Engineer: The target is an excisionase-family DNA binding domain from Actinomyces: MKPTNITAARFAAAADLSMTTVRSLIAKGDLHVVRLGRNVRIPISEFARLGLDPPDLSDLGEKQPTA

The starting binder is a nanobody, numbered sequentially along its chain: EVQLVESGGGLVQAGDSLRLSCTASGRTSSIYLVAWFRQAPGKEREFVSVINLRTGSTDYADSVRGRFSISADSAKNTVYLQMNSLKPEDTAVYYCAVFTRRSTGLTFLDVFYSHWGQGTQVTVSS

Folding the sequences together gives this model.
């Protein structure tokens, strides 16, 4: 099962940003989110859109690069 | 760890050219992207140009496309921004910044850049 979105905390860790920075990006509209009630999730596609290499999220799902 | 020094700024007339330099020292092998940003008084800092030192890819903000050109001299650990046809709207402090994580693309948001120079002033009078 591949995750399609992740928590803001997971995004911050993967992108090496503080949570304060991630919240600012969300408020400015620079980081796109999915809102699920009070919860905020970050689509995995945001890494590519922002010019970042894909994150290693193996602890969340079964996304495995061919080795 | 990585230090950056900008140079080449100054006071010029509209229509003139300037070349900015960004020289890196320290752990320069960790640098994947070098970008120029600028900040005018009373405005937010904005992206100007970026180069990926591994792929050679470049990109520019629309406001400078066709007038500015970014290039690198790896032997001197230096990235240049050639600024032609300067306009008063280009007046700003110009900063170079580096992205020290692996990247095969280009990143345009300032928050991803880990090390910054102190800036060089460019003033274009009409």
């Amino acid at each position: 099962m591949k995750p399609t979105n992740i928590t803001a905390a997971r995004f911050a860790a993967a992108a090496d940003l503080s949570m304060t920075t991630v919240r600012s990006l969300i408020a400015k509209g620079d980081l796109h989110v999915v809102r699920l009630g009070r919860n905020v999730r970050i689509p995995i596609s945001e890494f590519a859109r922002l010019g970042l290499d894909p994150p290693d999220l193996s602890d969340l799902g079964e996304k495995q690069p061919t080795a | 760890e990585v230090q950056l020094v900008e140079s080449g700024g100054g006071l010029v007339q509209a229509g003139d050219s300037l070349r900015l330099s960004c020289t890196a020292s320290g752990r320069t092998s960790s640098i994947y992207l070098v970008a120029w940003f600028r900040q005018a008084p009373g405005k937010e800092r904005e992206f100007v140009s970026v180069i990926n030192l591994r792929t050679g890819s470049t990109d520019y903000a629309d406001s400078v496309r066709g007038r500015f050109s970014i290039s690198a001299d790896s032997a001197k650990n230096t990235v240049y921004l050639q600024m032609n046809s300067l306009k008063p709207e280009d007046t700003a402090v110009y900063y170079c910044a580096v992205f020290t994580r692996r990247s095969t693309g280009l990143t345009f948001l300032d928050v991803f850049y880990s090390h910054w120079g102190q800036g060089t002033q460019v003033t274009v009078s009409s």

How does it sit?

Analyst: All structures and outcomes here are computed, not measured. The nanobody binds through its CDR3 loop. Its Phe112 rests against target Leu17, Leu50 and Leu52, Val111 against Thr21 and Leu25, and Phe99 against Leu52. Binder Arg101 meets target Asp16, Leu109 meets Asp30, and Thr104 hydrogen-bonds to Asp53.

Engineer: What about phenylalanine 99 to arginine with threonine 107 to proline?

Analyst: Predicted binding is reduced, and the variant has no reliable placement. Binder Thr107 only grazed target Leu50, Gly51 and Leu52. Arginine puts a charge where Phe99 met a leucine, a plausible cost, though the edits can't be separated.

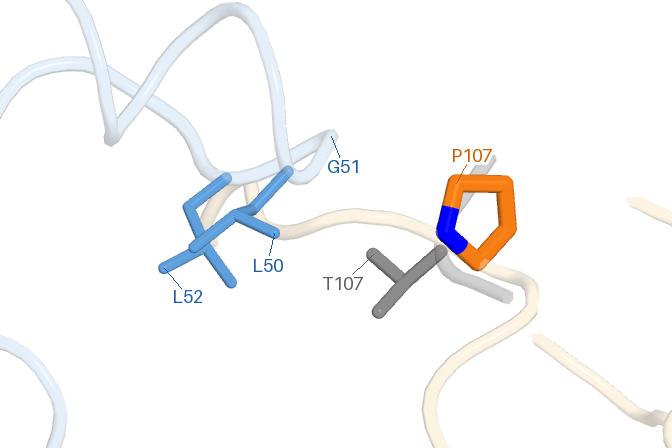
Threonine 107 to proline, overlaid on the earlier pose by target Leu50, Gly51 and Leu52, with old side chain gray, new orange and target residues blue. Here and below, any dashes link polar atoms that lie close in one sampled model; the text counts only contacts that most of the models share.

Engineer: Arginine 101 to asparagine, with leucine 109 to arginine?

Analyst: Predicted affinity falls, and the pose is uncertain. Asparagine lacks Arg101's reach and charge beside target Asp16. Arg109 might seem to suit target Asp30, but the pair shows no benefit.

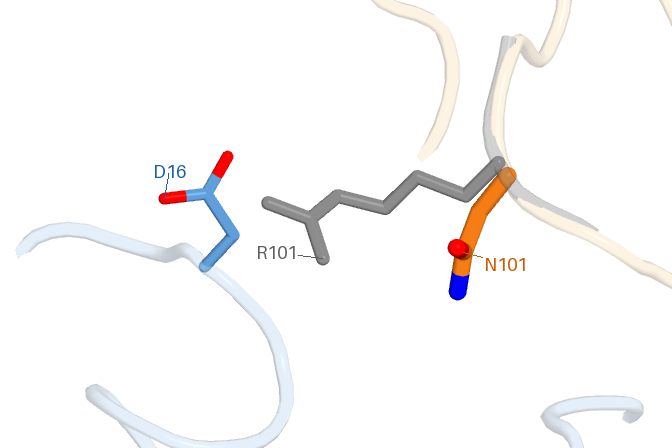
Arginine 101 to asparagine, overlaid on the earlier pose by target Asp16.

Engineer: Leucine 106 to valine and phenylalanine 112 to glycine?

Analyst: This is predicted to bind worse, with no settled pose. Binder Leu106 only brushed target Leu50 and Gly51, so I suspect the loss of Phe112's ring from among the target's leucines.

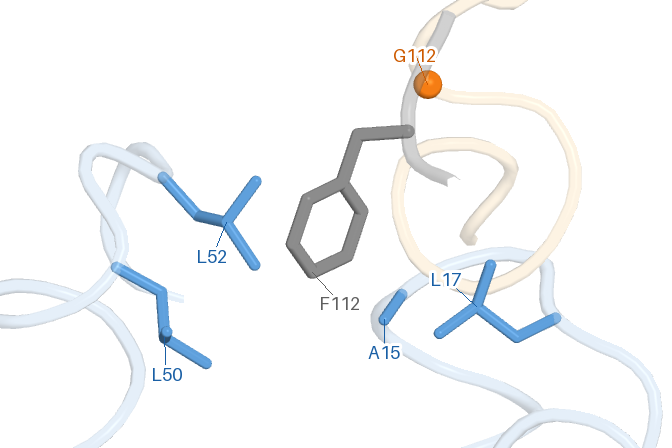
Phenylalanine 112 to glycine, overlaid on the earlier pose by target Ala15, Leu17, Leu50 and Leu52.

Engineer: Leucine 106 to tryptophan and phenylalanine 112 to tyrosine?

Analyst: Predicted binding is reduced, and the placement is unclear. Tyrosine keeps the ring but brings a hydroxyl to a greasy patch; tryptophan's bulk could also interfere.

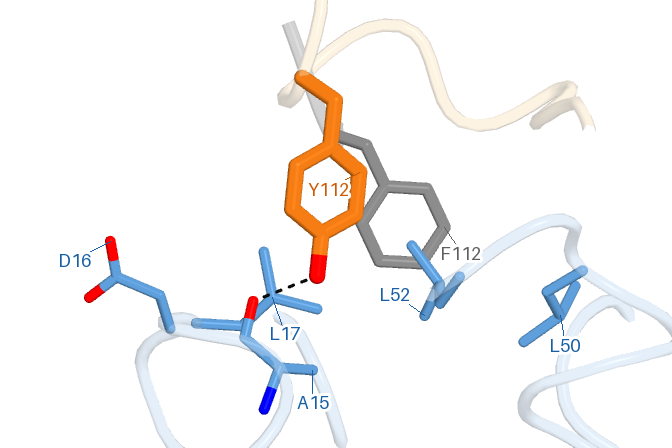
Phenylalanine 112 to tyrosine, with target Ala15, Asp16, Leu17, Leu50 and Leu52.

Engineer: Leucine 109 to methionine and phenylalanine 112 to histidine?

Analyst: Predicted affinity falls, without a dependable pose. Methionine stays hydrophobic, while histidine is smaller and more polar than phenylalanine, making it the likelier mismatch.

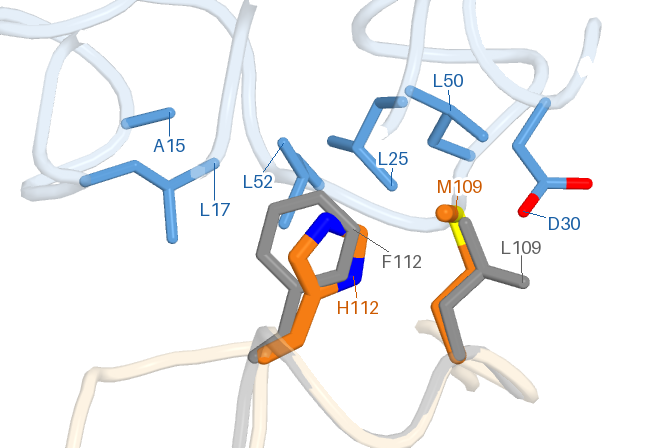
Leucine 109 to methionine and phenylalanine 112 to histidine, overlaid on the earlier pose near target Leu17, Asp30, Leu50 and Leu52.

Engineer: Leucine 106 to aspartate and threonine 107 to leucine?

Analyst: The pair is predicted to bind worse, and can't be placed reliably. Both original residues touched the target lightly, so the contacts explain little. A charge near target Leu50 may be unwelcome.

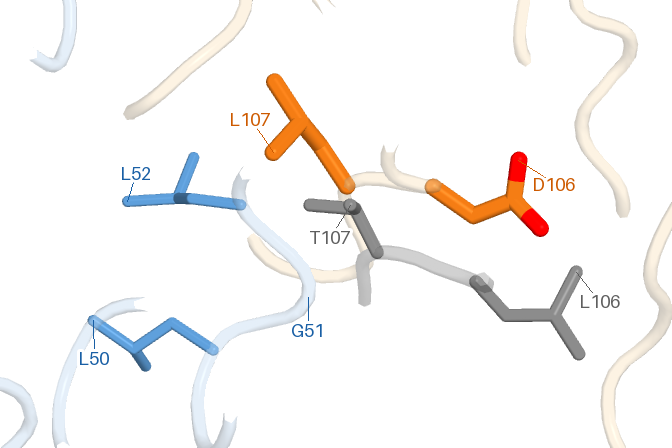
Leucine 106 to aspartate and threonine 107 to leucine, with target Leu50, Gly51 and Leu52.

Engineer: Arginine 101 to glutamine, with leucine 109 to arginine?

Analyst: Predicted binding is reduced and the pose unresolved. Glutamine is longer than asparagine but still neutral beside target Asp16. Both rounds also carry Arg109, so either position could be responsible.

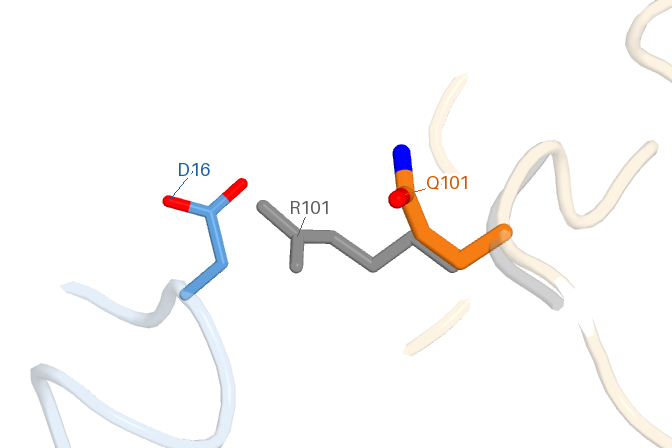
Arginine 101 to glutamine, overlaid on the earlier pose by target Asp16.

Engineer: Serine 103 to leucine and threonine 107 to proline?

Analyst: Predicted affinity rises sharply, and this becomes the incumbent. Binder Ser103 skimmed target Gly51 and Asp53; Leu103 lies against Leu52 and Asp53, and Pro107 settles onto Gly51. Binder Phe108 gains target Leu50, Leu109 gains Leu25, and framework Glu44 forms a salt bridge with Lys28, while Phe99 leaves Leu52. Proline may stiffen the loop into a fitting shape. Its presence here suggests Arg99 was the first round's problem, though Leu103 complicates that comparison.

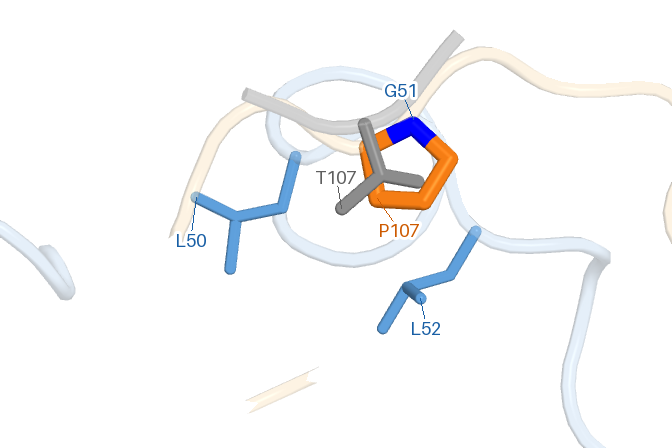
Threonine 107 to proline, with target Leu50, Gly51 and Leu52.

Engineer: From there, leucine 103 to serine and leucine 106 to phenylalanine?

Analyst: Predicted binding is improved, giving a new incumbent with Phe106 and Pro107. Restored Ser103 makes only glancing contact, so Leu103 is dispensable here. Position 106 keeps a backbone hydrogen bond to target Gly51. Binder Arg101 now hydrogen-bonds to the backbone of target Ala14 and Ala15, and Pro107 reaches Leu52, though Leu109 loses Leu25. The benefit may come from how the whole loop sits.

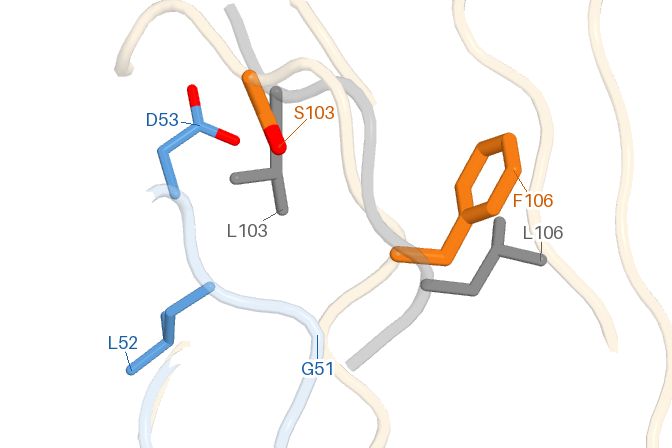
Leucine 103 to serine and leucine 106 to phenylalanine, with target Gly51, Leu52 and Asp53.

Engineer: Phenylalanine 106 to leucine and leucine 109 to serine?

Analyst: Predicted affinity falls steeply. The backbone bond to target Gly51 survives, and binder Arg101 gains contact with Asp16. But Leu109 covered target Asp30 and Leu50, whereas serine just skims Leu25. That lost packing probably matters, and the ring at 106 may too.

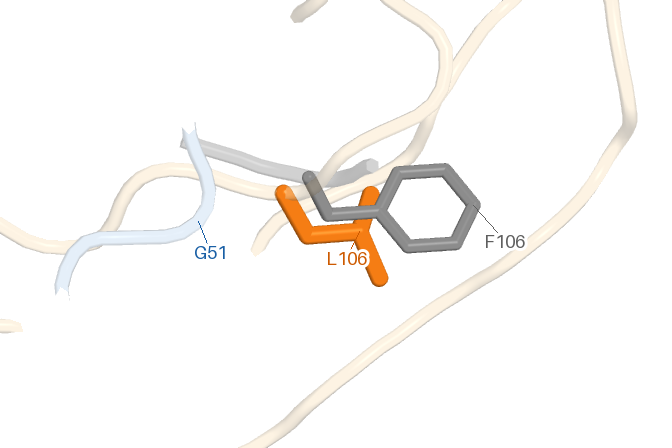
Phenylalanine 106 to leucine, with target Gly51.

Engineer: Proline 107 to aspartate and phenylalanine 112 to glutamate?

Analyst: This is predicted to bind far worse, with no trustworthy pose. Both original residues lay against target Leu52, and burying carboxylates on such a nonpolar surface is usually costly.

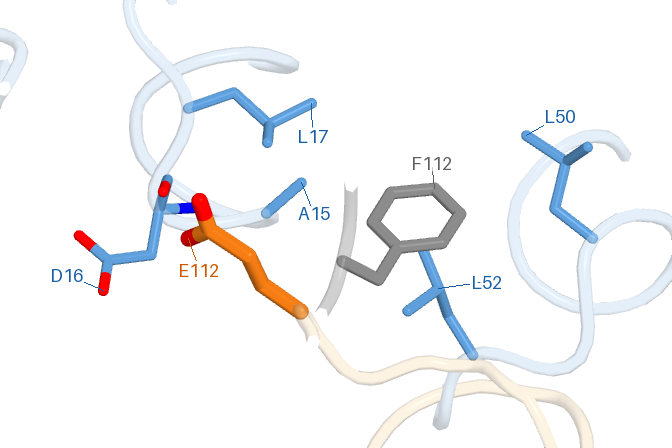
Phenylalanine 112 to glutamate, overlaid on the earlier pose by target Leu17, Leu50 and Leu52.

Engineer: Phenylalanine 106 to leucine and valine 111 to leucine?

Analyst: Predicted binding is greatly reduced, and the placement is doubtful. In the incumbent, Val111 nestles among target Leu17, Thr21 and Leu25, where leucine may be too large. Losing Phe106 could contribute.

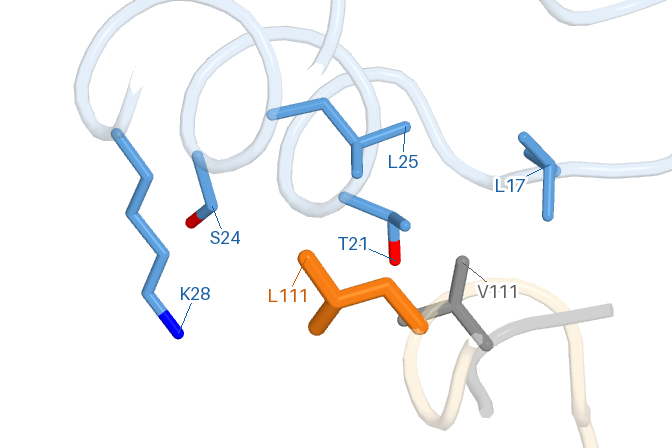
Valine 111 to leucine, with target Leu17, Thr21, Ser24, Leu25 and Lys28.

Engineer: Phenylalanine 108 to glutamate and phenylalanine 112 to isoleucine?

Analyst: Predicted affinity falls a long way, leaving no clear pose. Binder Phe108 leaned on target Arg49 and Leu50. Glutamate could pair with the arginine but would cover the leucine poorly, and isoleucine lacks Phe112's broad face.

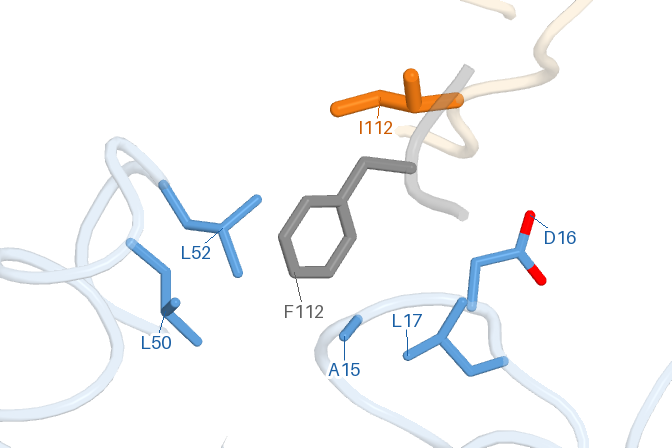
Phenylalanine 112 to isoleucine, overlaid on the earlier pose by target Leu17, Leu50 and Leu52.

Engineer: Arginine 102 to glycine and valine 111 to isoleucine?

Analyst: These are predicted to bind much worse. Binder position 102 grazes target Asp53 either way, while Ile111 keeps Leu17 and Leu25 but loses Thr21. That small change hardly explains the drop; glycine may also loosen the loop.

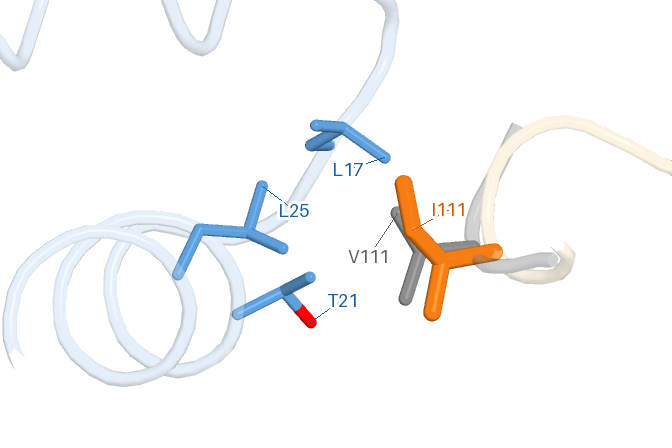
Valine 111 to isoleucine, with target Leu17, Thr21 and Leu25.

Engineer: Phenylalanine 106 to tyrosine and phenylalanine 112 to aspartate?

Analyst: Predicted binding is heavily reduced, and the pose is indeterminate. Tyrosine could in principle keep the backbone bond to target Gly51, so a short, charged aspartate among the target's leucines is the stronger suspect.

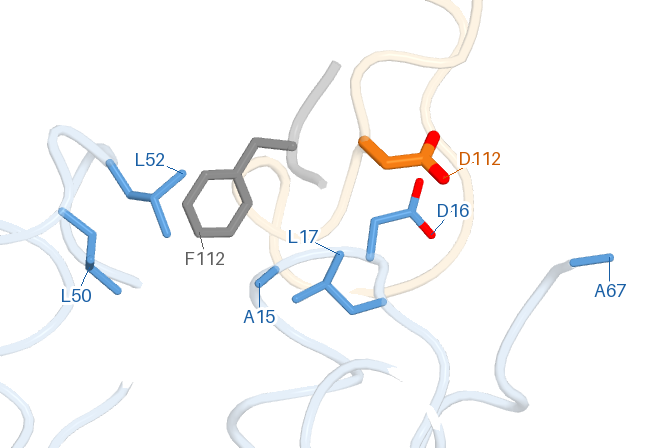
Phenylalanine 112 to aspartate, overlaid on the earlier pose by target Leu17, Leu50 and Leu52.

Engineer: Serine 103 to aspartate and phenylalanine 112 to glutamine?

Analyst: Predicted affinity falls sharply, with no firm placement. Binder Asp103 may repel target Asp53, and glutamine, though neutral, is a polar substitute for Phe112's ring.

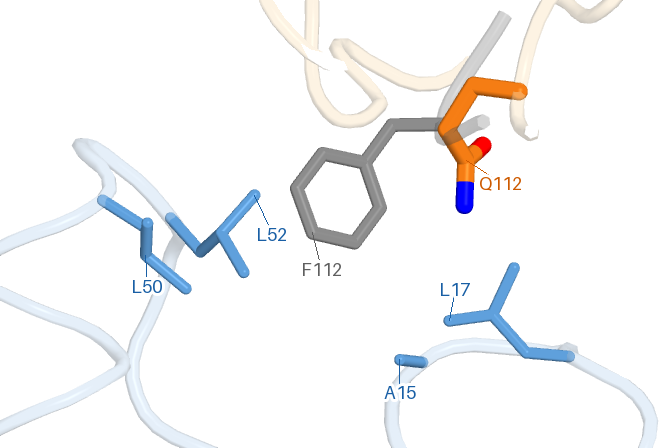
Phenylalanine 112 to glutamine, with target Ala15, Leu17, Leu50 and Leu52.

Engineer: Arginine 102 to histidine and valine 111 to methionine?

Analyst: The variant is predicted to bind far worse, and its pose is unreliable. Methionine may overfill Val111's space by target Thr21, while histidine largely removes a positive charge near target Asp53.

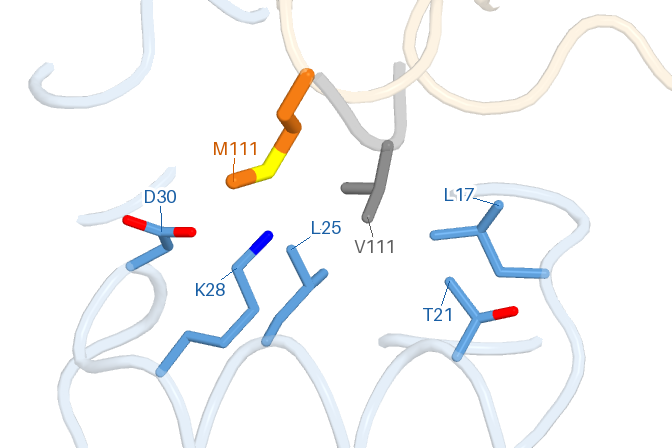
Valine 111 to methionine, with target Leu17, Thr21, Leu25, Lys28 and Asp30.

Engineer: Leucine 33 to glutamine and proline 107 to threonine?

Analyst: Predicted binding is much reduced, without a convincing pose. Threonine gives up the rigid ring that sat on target Gly51 and Leu52. Binder Leu33, in CDR1, had no consistent target contact, but might support the binding loop.

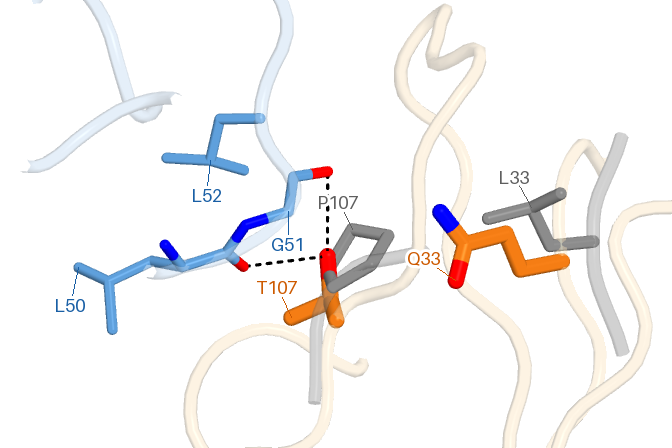
Proline 107 to threonine and leucine 33 to glutamine, with target Leu50, Gly51 and Leu52.

Engineer: Threonine 104 to glycine and phenylalanine 108 to tyrosine?

Analyst: Predicted affinity falls markedly. Gly104 retains the backbone hydrogen bond to target Asp53 but loses threonine's side-chain bond. Tyr108 stays against target Leu50 and adds a backbone bond to it, yet leaves Arg49. The new bond apparently doesn't repay those losses.

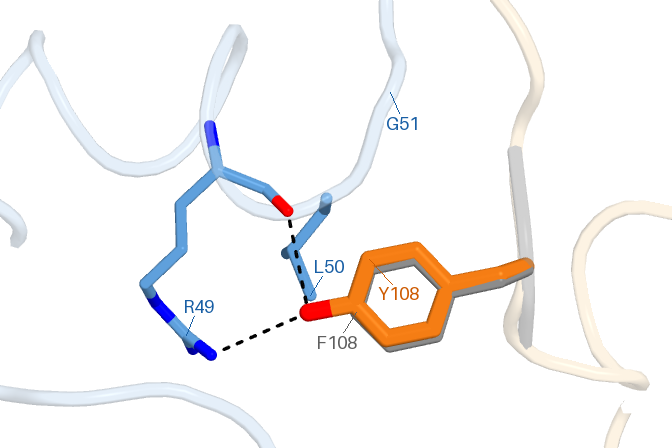
Phenylalanine 108 to tyrosine, with target Arg49, Leu50 and Gly51.

Engineer: Which design comes out best?

Analyst: The incumbent from round nine, carrying threonine 107 to proline and leucine 106 to phenylalanine. It is predicted to bind far better than the start, with a confidently modelled interface: EVQLVESGGGLVQAGDSLRLSCTASGRTSSIYLVAWFRQAPGKEREFVSVINLRTGSTDYADSVRGRFSISADSAKNTVYLQMNSLKPEDTAVYYCAVFTRRSTGFPFLDVFYSHWGQGTQVTVSS

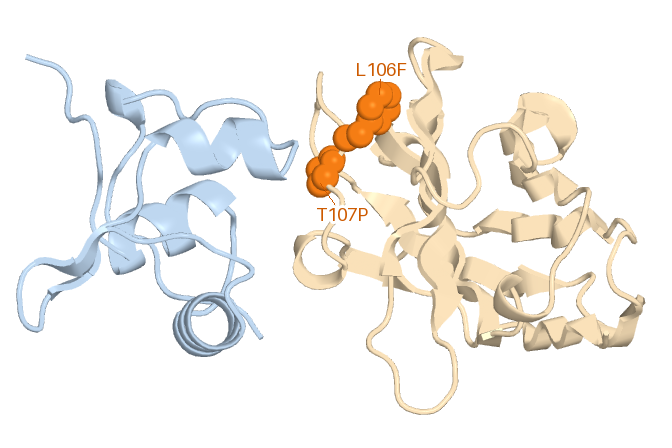
The final complex, target pale blue and binder pale orange, with side chains that differ from the start as orange spheres.

Engineer: What does this target want from a binder?

Analyst: The predictions favor a hydrophobic CDR3 face edged with hydrogen bonds. Binder Phe112 covers target Leu17, Leu50 and Leu52, compact Val111 fits beside Thr21 and Leu25, and Phe108 and Leu109 flank Leu50. Rigid Pro107 rests on target Gly51 and Leu52, with Phe106 bonding through its backbone to Gly51. Binder Thr104's hydroxyl and the backbones of Thr104 and Gly105 hold target Asp53, while Arg101's long, positive side chain reaches the backbone of Ala14 and Ala15.

Edits always came in pairs, so individual preferences are inferences. Still, the predictions favor keeping phenylalanine at 112 and proline at 107, avoiding anything larger than valine at 111, and keeping charged or polar replacements away from the target's leucine patch.